Interviewer: What surface of the target does this binder cover?

Designer: The target is a MoaD/ThiS family protein from Actinomycetes. The binder, a nanobody, covers exposed strands, the start of a helix and neighbouring loops, including a proline-rich stretch near the C-terminus. All structures and changes in binding discussed here are computed, and none is confirmed by measurement.

Interviewer: The target sequence is MDTTSVRVRYWAGAEAAAGVQTEDLDVSGANPVTVGHVRRAALAAHPTMGDVLARCSALADGRRLDDDAVVAEGVTVELLPPFAGG

The nanobody starts as QVQLVESGGGLVQAGGSLRLSCAASGSISGFIDLGWYRQAPGKQREVVATSTSDGITYYADSVKGRFTISRDNDKNTVDLQMNNLKPEDTADYYCRALSLDEDDYITEYWGQGTQVTVSS

Co-folded model of the target and the binder:
Amino acid sequence: MDTTSVRVRYWAGAEAAAGVQTEDLDVSGANPVTVGHVRRAALAAHPTMGDVLARCSALADGRRLDDDAVVAEGVTVELLPPFAGG
Amino acid sequence: QVQLVESGGGLVQAGGSLRLSCAASGSISGFIDLGWYRQAPGKQREVVATSTSDGITYYADSVKGRFTISRDNDKNTVDLQMNNLKPEDTADYYCRALSLDEDDYITEYWGQGTQVTVSS
Repeated sequence: MDTTSVRVRYWAGAEAAAGVQTEDLDVSGANPVTVGHVRRAALAAHPTMGDVLARCSALADGRRLDDDAVVAEGVTVELLPPFAGG
Repeated sequence: QVQLVESGGGLVQAGGSLRLSCAASGSISGFIDLGWYRQAPGKQREVVATSTSDGITYYADSVKGRFTISRDNDKNTVDLQMNNLKPEDTADYYCRALSLDEDDYITEYWGQGTQVTVSS
């Protein structure tokens, strides 16, 4: 597997903090690529997002993903900050 | 199903204020987020301010301290108070709502937009 980037989409406050809605993040060196690698790559790209990013849920293909979950090739990871009750 | 209608745009001199309002055709209490976005000519649409269902607000750096988002669940509105306007605030302003379904898919609802022009 020669995957070097992952598409992410930021929602709500994460979008405000990142300054973009969608970008490709460099995850070179990860095999397999996990949500944790994607979250760290997002923080590296946007250092001021720390608190917002740490609290985001990661969603992909209609599922919530833990940080140790593998991100399949071609999957977009959606980052959504907490909203209500949770 | 949900319709969002913006109002309050217009022409204003730099340093002035405007209040934009977004009225929803149904209850806004079910949305996970409500926000205002803007798009200037030749630029990509960007977030201006958002408010979660818990009342947590976020602002773009360029508007912090000048703009205030507020929601009224009884009136089903979300407003944007814009103070100390600058020419770079000139844009079409759009209301946007987010919902999250049972399968964790995010759905966006957008209004038609309202034009704000800030003259120097």

Numbering runs sequentially along each chain, without an antibody scheme. Each variant is compared with the parent sequence, the best design so far. In the binder's CDR3, Y105 rests against target D61 and G62. What does Y105R do?

Designer: Predicted binding is about the same, so the parent sequence stays. The arginine only grazes target G62, which suggests the ring's contacts are dispensable.

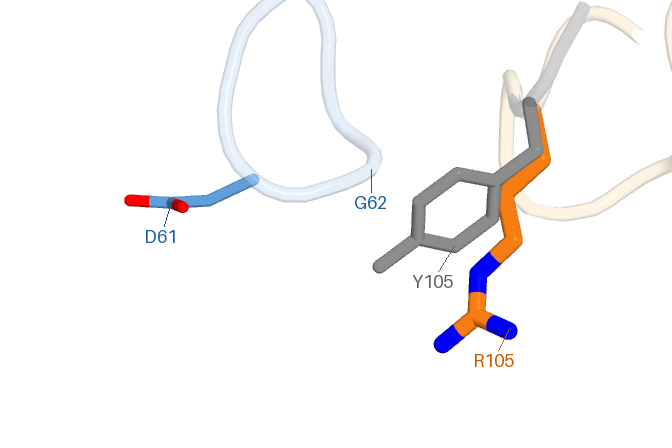
Y105R beside target D61 and G62, with the old side chain gray, the new one orange and target residues blue. In every panel, a dashed line is a polar contact in that particular model; the description keeps to bonds found in a majority of the models.

Interviewer: Binder T52, in CDR2, lies against target F83. What about T52S?

Designer: This variant is predicted to bind far better and becomes the parent sequence. The serine hydrogen-bonds to the backbone of target P82, and binder E108 gains a salt bridge with target R9. Shedding a methyl group may let the hydroxyl settle closer to the backbone.

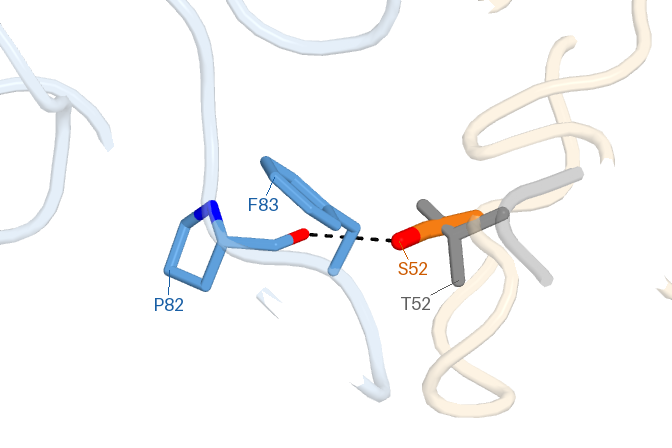
T52S with target P82 and F83.

Interviewer: In CDR1, binder D33 touches target A12. How does D33N fare?

Designer: It is predicted to be very harmful and is dropped. The complex has no reliable modelled arrangement. Asparagine is similar in size, so the charge or hydrogen-bonding pattern may matter, though contact with an alanine doesn't explain why.

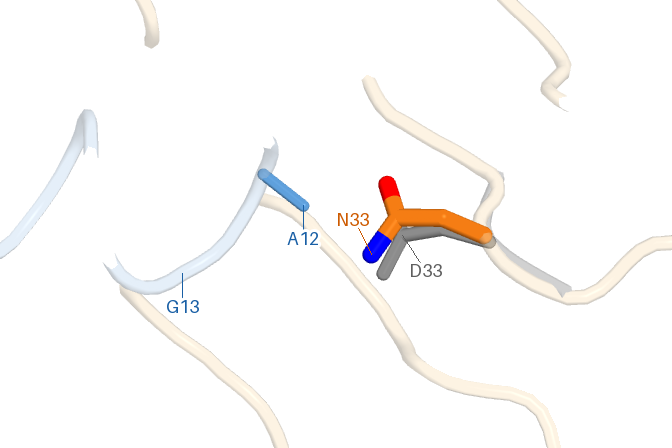
D33N laid onto the earlier design's pose, near target A12 and G13.

Interviewer: Binder T50, in CDR2, also meets target A12. And T50M?

Designer: The variant is predicted to bind much worse, so threonine stays. Its placement on the target is uncertain. Methionine is probably too long for the space beside the start of the target's helix.

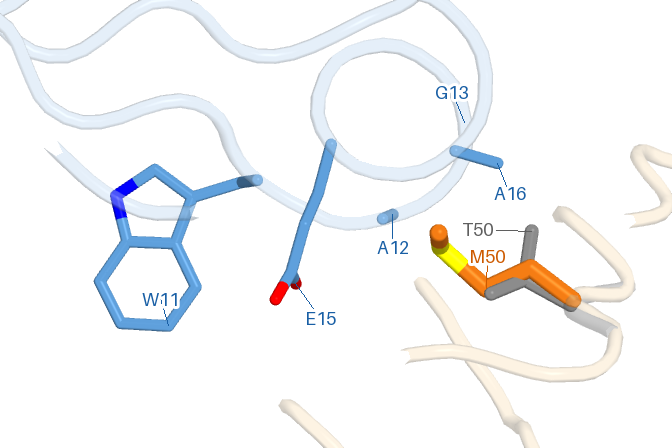
T50M laid onto the earlier design's pose, near target W11, A12, G13, E15 and A16.

Interviewer: Binder R96, at the base of CDR3, just brushes target A12 and E15. What follows from R96V?

Designer: The edit is predicted to be harmless but no help, and is not kept. Valine makes no lasting target contact. Binder Y37 loses its hydrogen bond and packing with target E15, while binder Y58 gains contact with target P81. Either these changes offset each other or E15 contributes little.

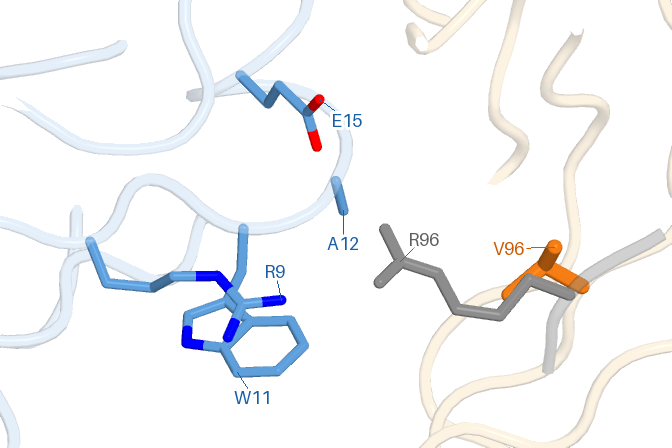
R96V with target R9, W11, A12 and E15.

Interviewer: Binder I32, in CDR1, nestles against target L80 and F83. What happens with I32L?

Designer: Predicted binding falls sharply, and the edit is discarded. No dependable binding geometry emerges. Leucine is just as large and hydrophobic but branches farther from the backbone, so this patch seems to select for shape.

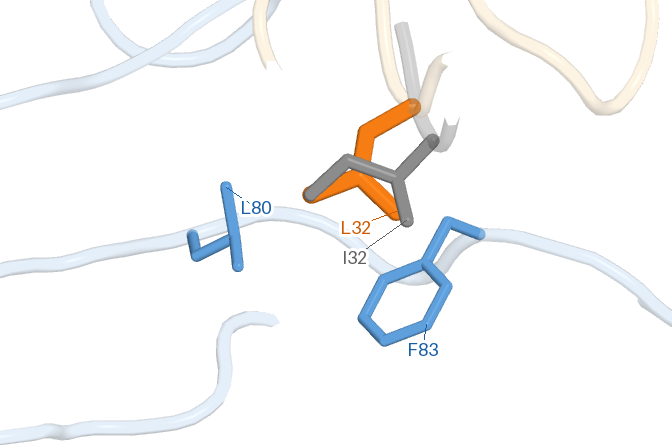
I32L with target L80 and F83.

Interviewer: Binder D103, in CDR3, lightly touches target G62 and R63. What about D103H?

Designer: There is no appreciable predicted change, and the parent sequence stands. Histidine skims the same residues, as might be expected at a tolerant position on the rim.

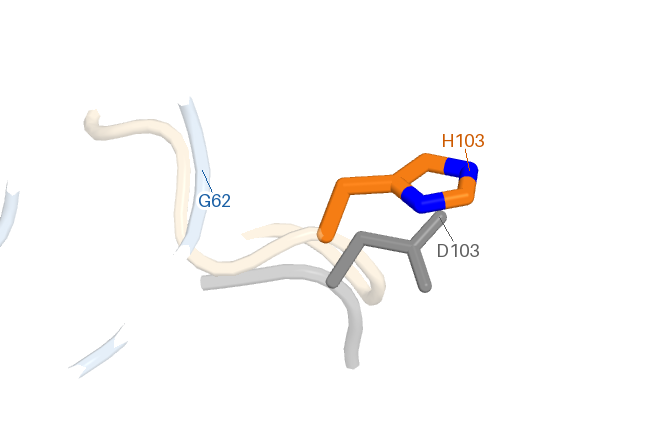
D103H near target G62.

Interviewer: Binder Y58, in CDR2, covers target G13. How does Y58D do?

Designer: It is predicted to bind far worse and is set aside. Aspartate still reaches G13, but the nanobody shifts and its S52 loses the hydrogen bond to target P82. Glycine leaves the backbone exposed, and a flat ring probably covers it better than a short, charged group.

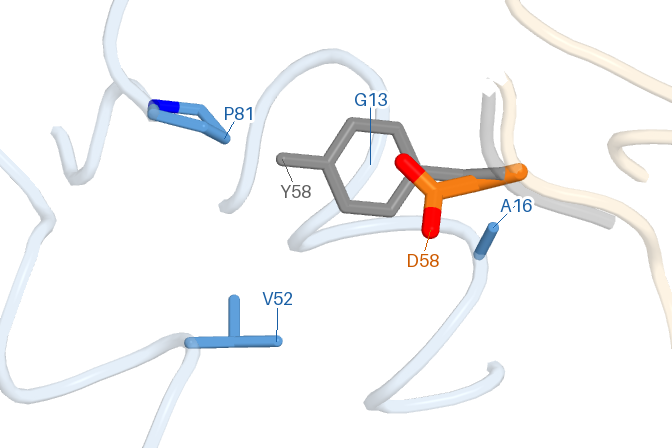
Y58D with target G13, A16, V52 and P81.

Interviewer: Binder I56, also in CDR2, has no consistent contact with the target. And I56R?

Designer: This edit is predicted to be helpful and joins T52S in the parent sequence. The arginine lies against target R55, bringing like charges close. Arginines can stack their flat ends, which might offset the repulsion, but the contacts don't clearly explain the gain.

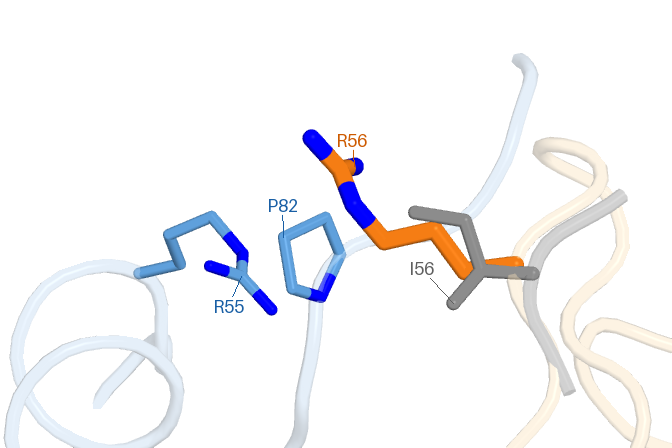
I56R with target R55 and P82.

Interviewer: Binder Y105 still rests against target D61 and G62. What does Y105F do?

Designer: Predicted binding holds level, so the edit is not adopted. Phenylalanine keeps both contacts, suggesting that the tyrosine hydroxyl adds little.

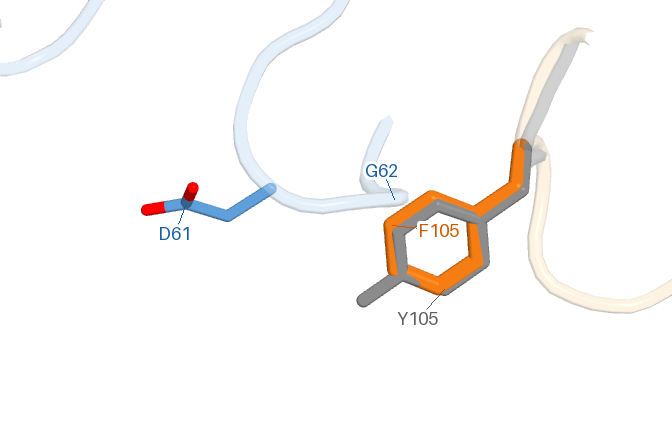
Y105F with target D61 and G62.

Interviewer: What about Y105R, replacing that same tyrosine in the present parent sequence?

Designer: Now it is predicted to bind better, and it is carried forward. The arginine sits against target G62, which it only grazed before. Its charge may suit nearby target D61, although no salt bridge appears. The parent sequence has gained T52S and I56R since this edit made no difference, so the benefit seems to depend on context, without either edit being singled out.

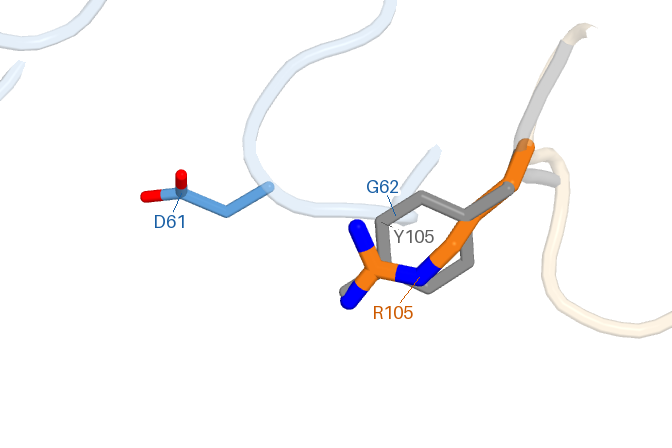
Y105R with target D61 and G62.

Interviewer: Binder T50 now touches target A12 and hydrogen-bonds to the backbone of target G13. How does T50S fare?

Designer: It is predicted to be neutral, and threonine remains. Serine preserves both interactions, though binder Y37 no longer leans on target E15. A small side chain with a hydroxyl appears sufficient.

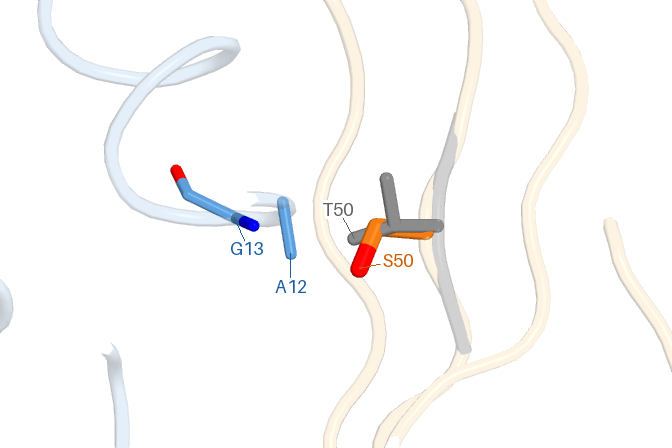
T50S with target A12 and G13.

Interviewer: Binder I32 still meets target L80 and F83. What comes of I32W?

Designer: The variant is predicted to bind much worse and is not retained. Tryptophan keeps those contacts, reaches target W11 and hydrogen-bonds to the backbone of target P81, while binder L100 picks up target L80. However, binder T50 loses its bond to target G13, and binder I106 leaves target L59. The large ring probably disturbs the surrounding fit. As with leucine, being hydrophobic seems not to be enough.

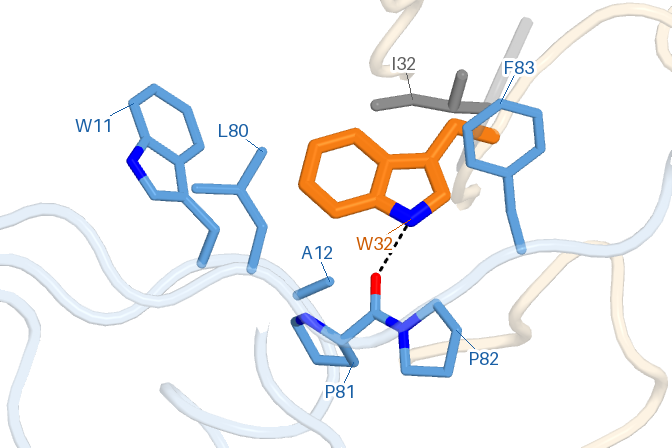
I32W with target W11, A12, L80, P81, P82 and F83.

Interviewer: And T50F, replacing the binder threonine that meets target A12 and G13?

Designer: That is predicted to be very harmful, leaving the parent sequence in place. The nanobody cannot be positioned with confidence. Phenylalanine, like methionine, adds bulk and removes the hydroxyl, whereas the tolerated serine does neither.

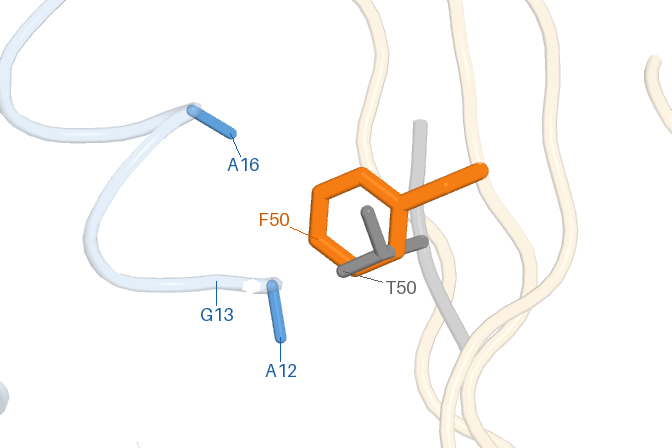
T50F with target A12, G13 and A16.

Interviewer: Binder S52 hydrogen-bonds to the backbone of target P82. What about S52N?

Designer: A large loss in binding is predicted, so serine stays. Asparagine keeps that bond and adds contact with target F83, but binder T50 loses its bond to target G13. Both threonine and asparagine touch F83 and fare worse than serine, which suggests that space here is tight.

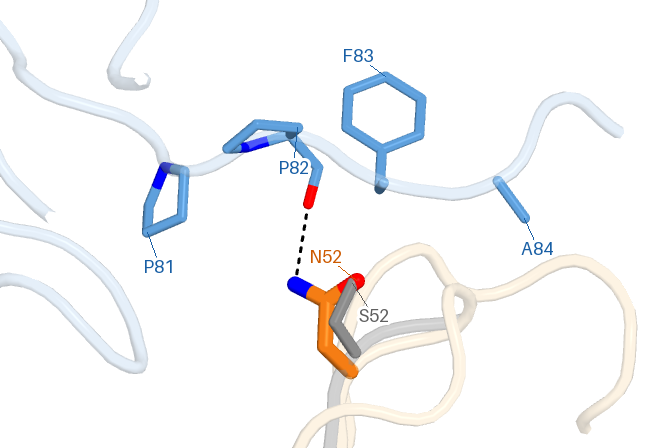
S52N with target P81, P82, F83 and A84.

Interviewer: Binder D104, in CDR3, forms a salt bridge with target R64. What does D104G do?

Designer: It makes little predicted difference and is not taken forward. Glycine only skirts target L59 and G62, and both the salt bridge and binder T50's bond to target G13 disappear. The bridge may be worth little because water competes for it. This also means that losing the G13 bond is unlikely to explain the I32W and S52N results by itself.

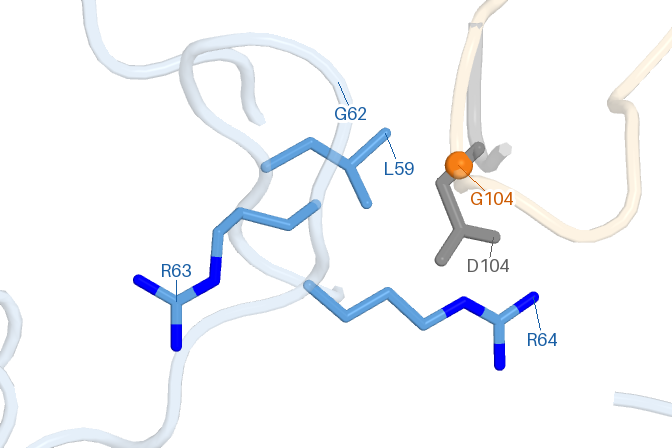
D104G with target L59, G62, R63 and R64.

Interviewer: Binder L98, in CDR3, lies against target W11. How does L98Y turn out?

Designer: It is predicted to bind far worse, and leucine is kept. Tyrosine still touches W11, but its neighbours rearrange. Binder I32 loses target L80 as binder L100 gains it, and binder I106 trades target L59 for E78. The larger ring probably disrupts a closely fitted hydrophobic cluster.

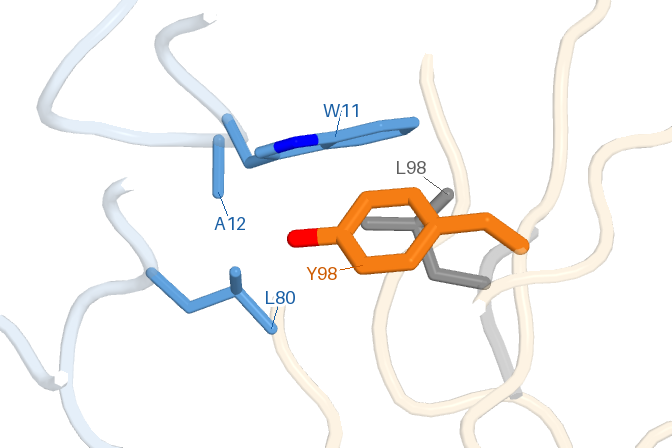
L98Y with target W11, A12 and L80.

Interviewer: What about D33V, at the binder aspartate that touches target A12?

Designer: The prediction is strongly unfavorable, and the edit is left out. The binding arrangement is unresolved. With both a polar and a hydrophobic replacement faring poorly, the carboxylate itself may matter, perhaps in shaping the nanobody's loops, but the contacts don't show this.

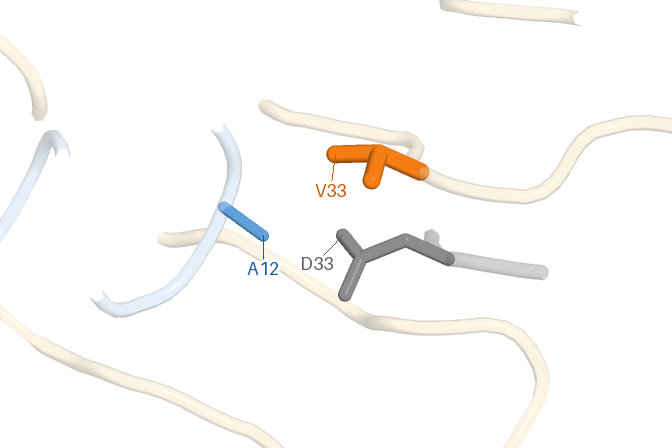
D33V with target A12.

Interviewer: Which design comes out best overall?

Designer: The one carrying T52S, I56R and Y105R. It is predicted to bind far better than the starting nanobody, with a confidently modelled interface.

Its sequence is QVQLVESGGGLVQAGGSLRLSCAASGSISGFIDLGWYRQAPGKQREVVATSSSDGRTYYADSVKGRFTISRDNDKNTVDLQMNNLKPEDTADYYCRALSLDEDDRITEYWGQGTQVTVSS

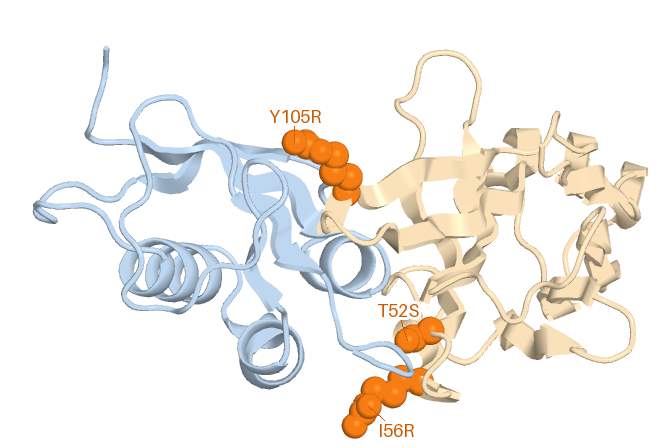
The whole final complex, with the target pale blue, the binder pale orange and the side chains that differ from the start as orange spheres.

Interviewer: So what does this target want from a binder?

Designer: The predictions favor a close aliphatic fit over the target's W11, L80 and F83, with isoleucine at binder position 32 and leucine at 98, supported by L100 and I106. Around target A12 and G13, they favor the binder's aspartate at 33, a small hydroxyl-bearing residue at 50 and tyrosine at 58. Serine is preferred at binder position 52, where it bonds to the backbone of target P82.

Toward the rim, arginine is favored at binder position 56 and, in the right context, at 105. Binder positions 96, 103 and 104 tolerate the replacements tried, even at the cost of a salt bridge. The things to avoid are extra bulk at binder positions 32, 50, 52 and 98, altered branching at 32, removing the carboxylate at 33 and swapping the ring at 58 for a short acid. At the centre of this interface, the predictions reward fit more than added contacts.